# Fitting a helical minibinder to a DUF3572 protein

A leucine projects from one helix of the target, a DUF3572 domain-containing protein from a Rhodospirillaceae bacterium. It lies in a nonpolar strip bordered by charged residues, which a 74-residue minibinder covers with its first and third helices. All structures and binding effects described here are computed, not measured.

Target sequence: MFNKALKSVSGRCLIQDIIMNEEQAKIVALRALAYLVRDEDVLQRFMDLSGSDAMDIRQRADDPAMLAGILDFFLGNEVQLLEMCEAMEIAVEEPACARRCLASGQYEEWS

Starting binder: QKQKKVKKFSKKAIVKKLIKFIKLILSAKAGGGAFSREERREMESLAEELESSDSPDAAEVGKQFLKIFKAAQQ

The two are predicted to dock like this:
Amino acid sequence: MFNKALKSVSGRCLIQDIIMNEEQAKIVALRALAYLVRDEDVLQRFMDLSGSDAMDIRQRADDPAMLAGILDFFLGNEVQLLEMCEAMEIAVEEPACARRCLASGQYEEWS
Amino acid sequence: QKQKKVKKFSKKAIVKKLIKFIKLILSAKAGGGAFSREERREMESLAEELESSDSPDAAEVGKQFLKIFKAAQQ
């Protein structure tokens, strides 16, 4: 039933019956960022690992590359990912889907 | 326009409001964690607009923003 999901992962992120477009991917990433910036420990961890500071985040919060980096932070830290998804009521698969939609311009398989 | 009506927001509009809310949080953290009077009003307005939205994504984000704002007040 999910051979289409594998193809959708290459061009569009599909979580079962959910189709994620660019704006939805940005919303997921921004919800993750909102969690990150409200929690001083999480924010500091992101800044330490990425080399970004709070000014970079403020200036680039609308930048798909920054949003992808936020998602990468959570995707590379399973404990933080699960805590964020629970707190923001995001399905645990959505951050990975959003990340692929935001990767390198988010349109590599769209045309 | 009154914000008490149920309002539809495009996903692009939701993105802009999320970005603005995040920038306000980061500004307050740089200033020692307290929101200025103007920041507080702006965050309340953003959260209320999102919470009253017809979009489930926006309404959920608005609820989370109110939680953040309420915790920062106490």

Each design adds mutations to the parent sequence, the best binder so far, and is compared with it. Residues belong to the binder unless labelled as the target's.

## Lys11Ala/Ile22Phe/Leu26Val/Ile68Leu

Lys11 lies against target Glu23, Gln24 and Ile27, and Ile68 against target Arg38. Centrally, Ile22 covers target Leu30, Leu33 and Ala34, while Leu26 meets target Val37, Ile57 and Arg58.

The design ranks far worse and has no reliable docked structure. Enlarging one central side chain while shortening its neighbor may spoil the fit.

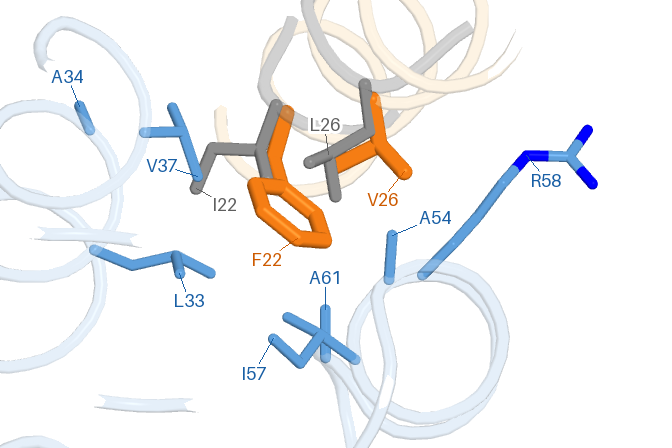
Ile22Phe and Leu26Val near target Leu33, Val37 and Ile57, with old side chains gray, new ones orange and target residues blue. Each close-up shows one of several predicted models, with close polar atoms joined by dashes; a bond that most other predictions lack is treated as absent in the text.

## Leu18Met/Ile19Leu/Ser27Glu/Asp57Leu

Leu18 touches target Ile27 and Leu30, and Ile19 touches target Leu30, Ala61 and Asp62. Ser27 and Asp57 only graze target Arg58 and Arg31, respectively.

These mutations are predicted to strengthen binding, and the design becomes the parent sequence. Met18 extends to target Arg31, Leu19 keeps the same partners, Glu27 forms a salt bridge with target Arg58, and Leu57 reaches target Ile27. Added nonpolar coverage and charge pairing may both contribute.

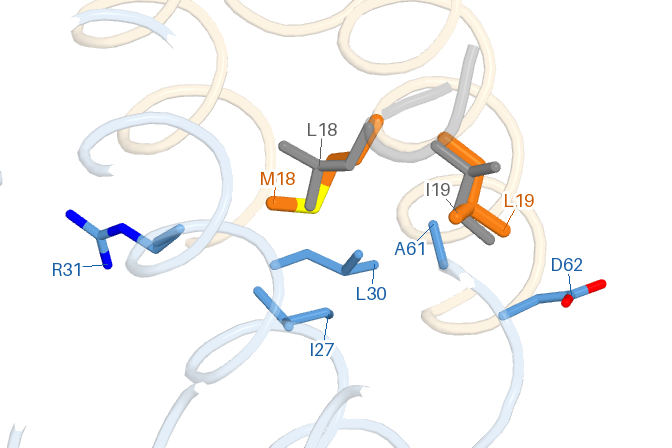
Ile19Leu and Leu18Met beside target Ile27, Leu30, Arg31 and Ala61.

## Lys12Gln/Leu19Ala/Leu26Glu/Glu27Gln

Lys12 touches target Glu23, and Glu27 pairs with target Arg58. Leu19 rests on target Leu30, and Leu26 between target Val37 and Ile57.

Affinity is expected to fall sharply, and the binder's placement becomes uncertain. Likely causes include lost leucine packing, a carboxylate among nonpolar groups and the neutralized salt bridge.

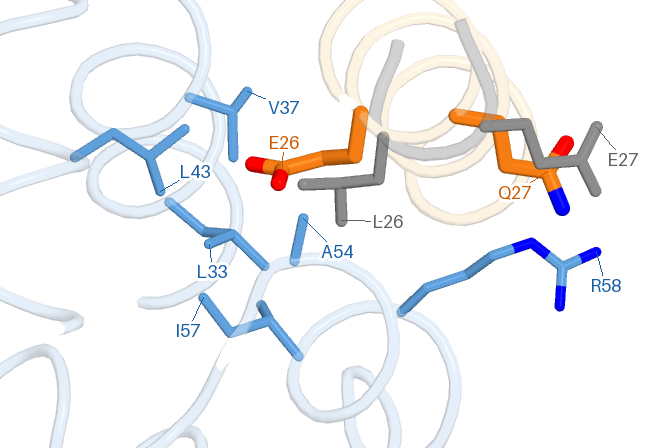
Leu26Glu and Glu27Gln, laid onto the parent's pose, near target Val37, Ile57 and Arg58.

## Leu19His/Lys29Arg/Ile68Leu

Leu19 covers target Leu30, and Ile68 touches target Ala34 and Arg38. Lys29 contacts target Leu43, the Val37 backbone and, through a salt bridge, Glu40.

The combination is predicted to destabilize the complex greatly. Yet His19 and Arg29 add hydrogen bonds to the backbones of target Ala61 and Arg38, respectively, and Leu68 gains target Met88. The contacts explain little, although Arg29 loses target Leu43 and burying a polar histidine may be costly.

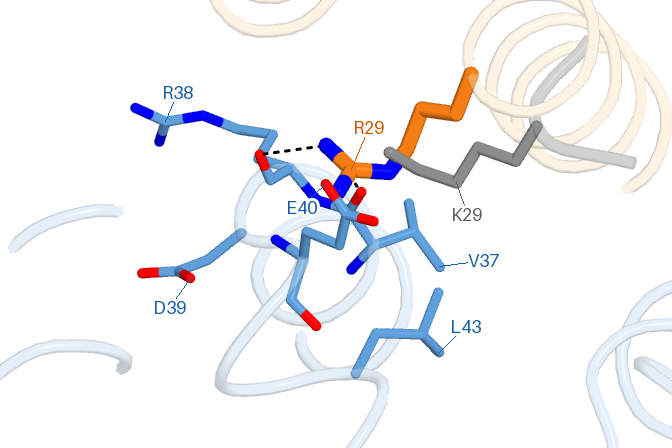
Lys29Arg with target Val37, Arg38, Glu40 and Leu43.

## Val15Phe/Ile22Asn/Lys23Tyr

Val15 sits on target Ile27 and Leu30, Ile22 spans target Leu30 to Val37, and Lys23 leans on target Arg58.

Much weaker binding is predicted, with no dependable pose. Asparagine probably suits the nonpolar center poorly, and the aromatic rings may crowd their surroundings.

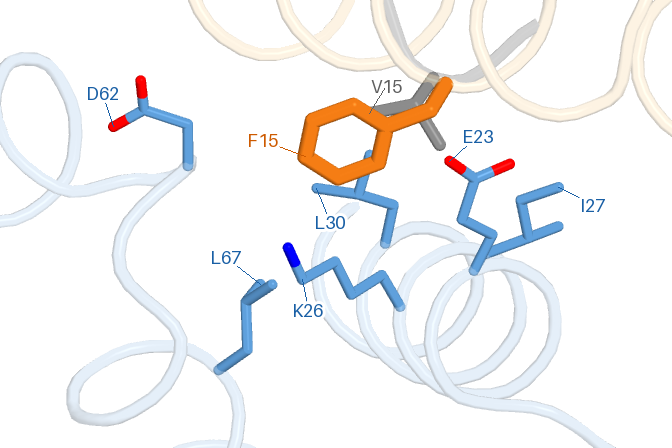
Val15Phe near target Lys26, Ile27 and Leu30.

## Ile22Leu/Lys23Arg

Ile22 contacts target Leu30, Leu33, Ala34 and Val37, whereas Lys23 touches only target Arg58.

This pair is expected to enhance affinity and is carried forward. Leu22 keeps all but target Val37. Arg23 hydrogen-bonds to the backbones of target Arg58 and Gln59 and forms a salt bridge with target Asp62. Its guanidinium group can serve several acceptors at once, a plausible source of the gain, though leucine may also help.

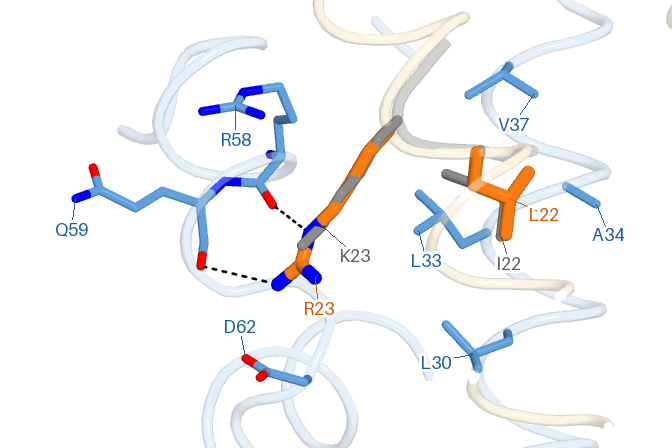
Ile22Leu and Lys23Arg with target Leu30, Leu33, Arg58, Gln59 and Asp62.

## Leu19Gly/Leu26Ile/Lys63Leu

Leu19 bridges target Leu30, Ala61 and Asp62, and Leu26 touches target Leu33, Val37, Ile57 and Arg58. Lys63 has no lasting partner on the target.

The result ranks far worse. Neither Gly19 nor Leu63 holds a target contact, and Ile26 trades target Leu33 for Ala54. Glycine likely leaves a cavity and loosens the helix.

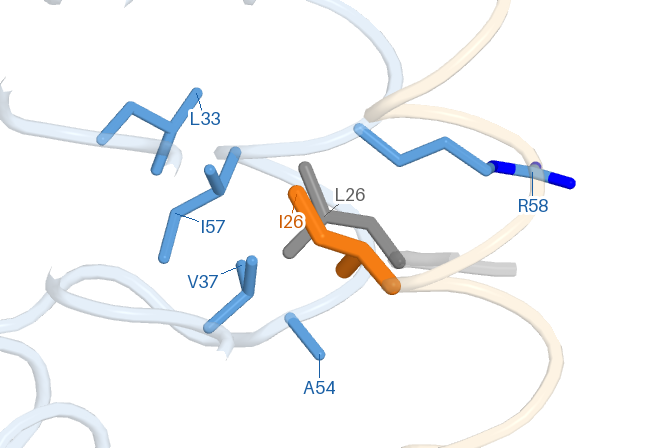
Leu26Ile among target Leu33, Val37, Ala54 and Ile57.

## Val15His/Leu19Ile

Val15 rests against target Ile27, one helical turn from where Leu19 meets target Leu30, Ala61 and Asp62.

The design is predicted to bind more weakly. His15 shifts to target Lys26 and Leu30, Ile19 loses target Ala61, and Ile14 leaves target Ile27. Poorer nonpolar coverage is a reasonable explanation.

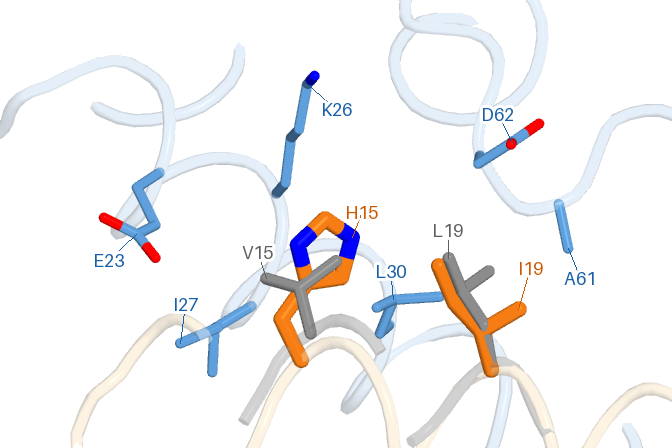
Leu19Ile and Val15His near target Lys26, Ile27, Leu30 and Ala61.

## Leu19Ile/Leu26Gln

Leu19 adjoins target Leu30 and Ala61, while Leu26 occupies the space between target Leu33, Val37 and Ile57.

A large loss of affinity is predicted, and no convincing pose emerges. The preceding design stays docked with Ile19, so suspicion falls mainly on the polar amide of Gln26.

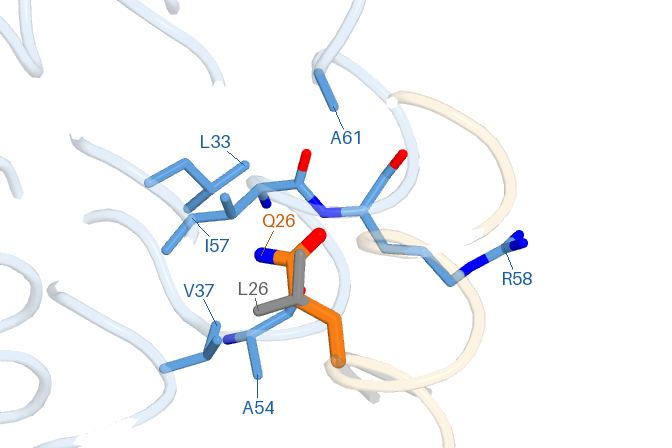
Leu26Gln, superimposed on the parent's pose, near target Leu33, Val37 and Ile57.

## Ala30Ile/Val61Tyr

Ala30 touches target Met55, and Val61 touches target Arg31.

Together these mutations are predicted to weaken binding. Ile30 adds target Ala54 and Tyr61 adds target Ile27, but Met18, Leu26 and Leu57 each lose a partner. The extra bulk may displace established packing.

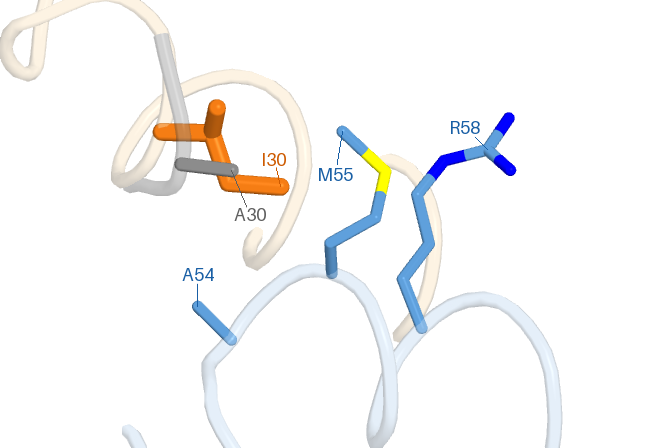
Ala30Ile beside target Ala54, Met55 and Arg58.

## Lys11Arg/Ala30Ile/Ile68Tyr

Lys11 lies along target Glu23, Gln24 and Ile27. Ala30 meets target Met55, and Ile68 meets target Ala34 and Arg38.

This design ranks worse. Arg11 gains no partners, Tyr68 loses target Ala34, and Ile30 reaches target Ala54. Leu26 again loses target Leu33, hinting that isoleucine at position 30 props the helix away.

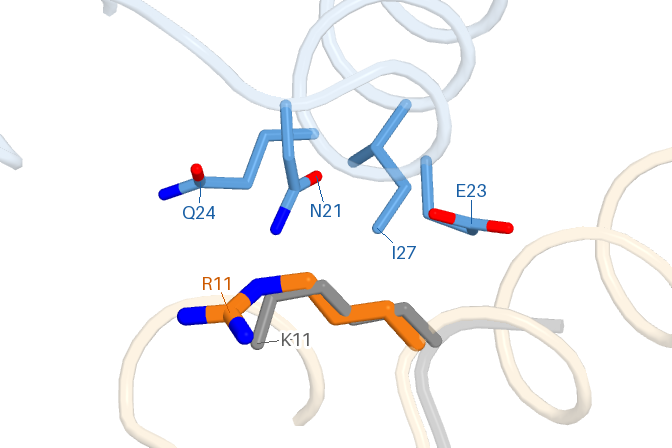
Lys11Arg with target Glu23, Gln24 and Ile27.

## Ile14Gln/Glu27Asp/Leu57Val/Gln64Met

Ile14 and Leu57 both touch target Ile27. Glu27 lies against target Arg58, and Gln64 against target Met88.

Predicted affinity is essentially unchanged, so the parent sequence stays. Gln14 retains its contact, Asp27 forms a salt bridge with target Arg58, and Met64 adds target Glu89, while Val57 barely reaches the target. These positions may be tolerant, or gains and losses may cancel.

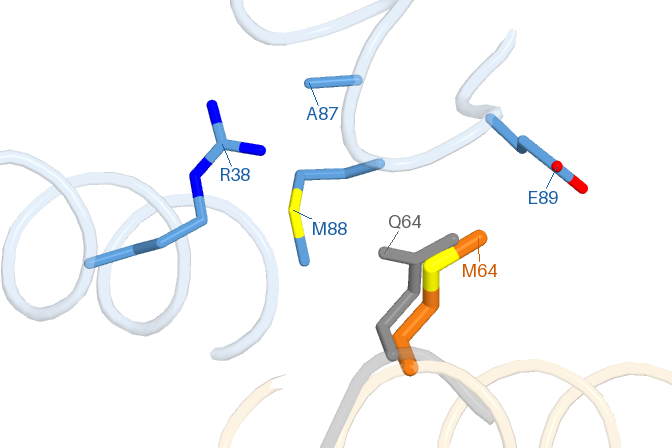
Gln64Met near target Arg38, Met88 and Glu89.

## Arg23Asn/Glu60Tyr

Arg23 engages target Asp62 and the backbones of target Arg58 and Gln59. Glu60 sits near the like charge of target Glu89.

The model predicts a far less stable complex. Tyr60 removes the like-charge pairing, contacts target Arg31, Met88 and Glu89, and hydrogen-bonds to the Met88 backbone. Asn23, however, interacts only with target Arg58. Losing the arginine's network probably outweighs any benefit.

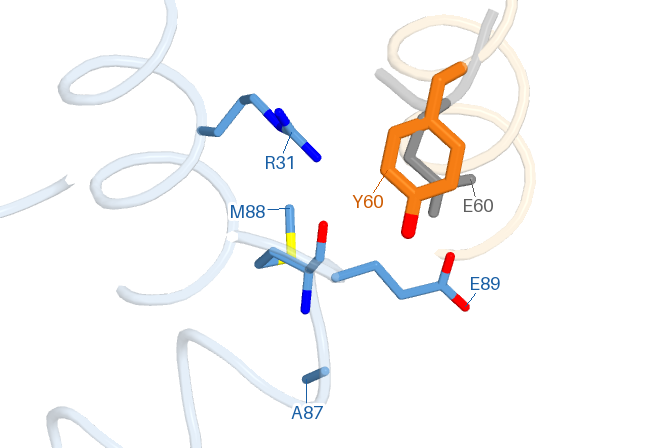
Glu60Tyr with target Arg31, Met88 and Glu89.

## Val15Phe/Leu22Glu/Glu27Tyr/Gln64Glu

Leu22 covers target Leu30, Leu33 and Ala34. Val15, Glu27 and Gln64 touch target Ile27, Arg58 and Met88, respectively.

Binding is predicted to weaken severely, leaving the pose unresolved. Burying a charge at position 22 is a likely penalty, though the other mutations may share responsibility.

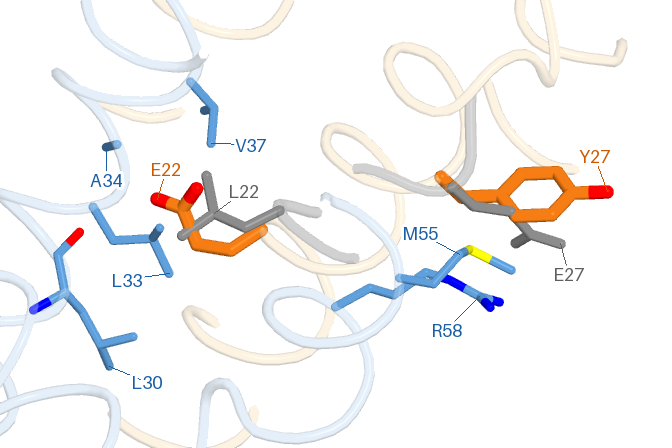
Leu22Glu and Glu27Tyr near target Leu30, Leu33, Ala34 and Arg58.

## Val6Gly/Val15Ile/Val61Ile

Val6 lies in a loop without steady target contact. Val15 touches target Ile27, and Val61 touches target Arg31.

The design is predicted to bind more tightly and replaces the parent sequence. Ile15 adds target Glu23 and Lys26, while the contacts at positions 6 and 61 are unchanged. One extra carbon at position 15 may fill space without crowding it, although its effect is not isolated.

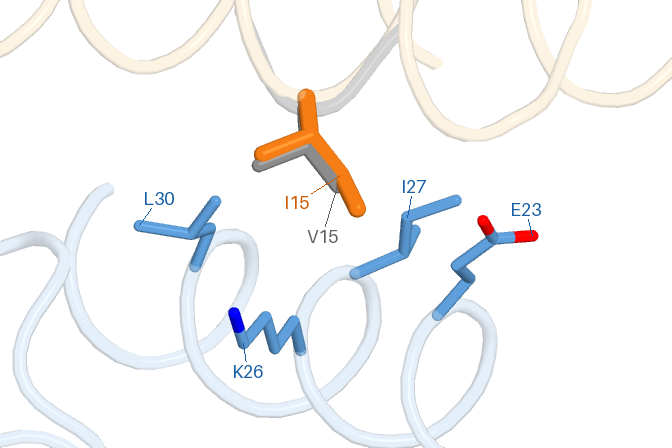
Val15Ile with target Glu23, Lys26, Ile27 and Leu30.

## Ile25Tyr/Leu26Tyr/Gln64Phe/Ile68Asp

Ile25 and Leu26 flank target Val37. Gln64 touches target Met88, and Ile68 touches target Ala34 and Arg38.

The variant ranks far worse and cannot be placed with confidence. Adjacent tyrosines may overfill the interface, while aspartate removes nonpolar surface.

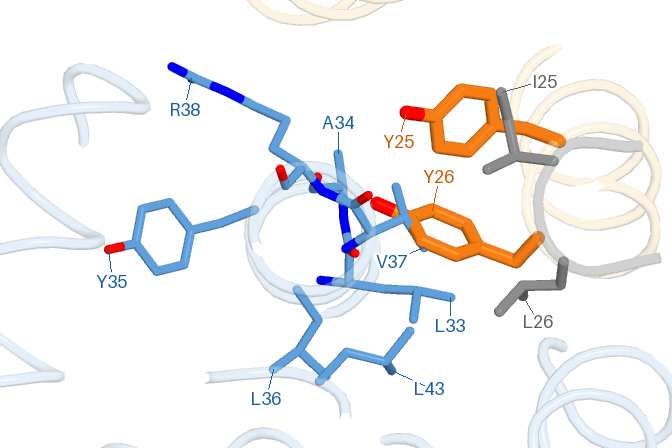
Leu26Tyr and Ile25Tyr, overlaid on the parent's pose, near target Leu33, Val37 and Leu43.

## The resulting binder

The best design carries Val6Gly/Val15Ile/Leu18Met/Ile19Leu/Ile22Leu/Lys23Arg/Ser27Glu/Asp57Leu/Val61Ile. It ranks far better than the starting binder, and its interface is predicted with confidence.

Final sequence: QKQKKGKKFSKKAIIKKMLKFLRLILEAKAGGGAFSREERREMESLAEELESSDSPLAAEIGKQFLKIFKAAQQ

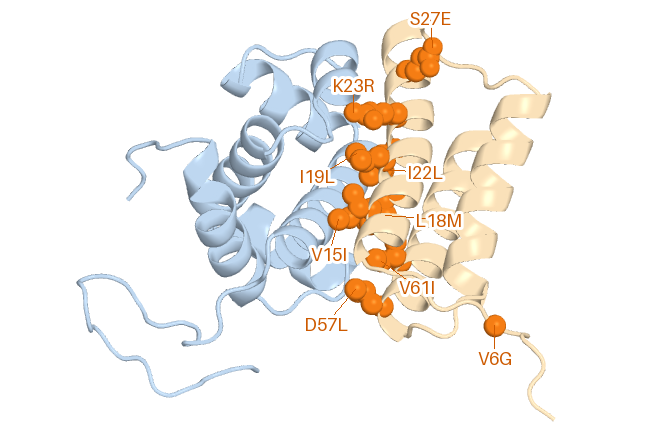
The final complex, with the target pale blue, the binder pale orange and side chains that differ from the start as orange spheres.

## What the target favors

The predictions favor medium-sized nonpolar side chains along the binder's first helix. Ile15 and Met18 cover target Ile27, and leucines at 19, 22 and 26 follow the strip from target Leu30 to Val37 and Ile57. On the third helix, Leu57, Ile61 and Ile68 extend this coverage.

At the rim, the favored arrangement has Arg23 reaching target Asp62 and the nearby backbone, an acidic residue at 27 beside target Arg58, and Lys29 paired with target Glu40.

Because mutations come in groups, individual preferences remain inferences. Still, the predictions argue against polar or very small residues at 19, 22 and 26, aromatic rings at 15, 22 and 26, and added bulk at 30. Every design that replaces Leu26 ranks far worse, even with isoleucine, which suggests that shape matters there as well as hydrophobicity.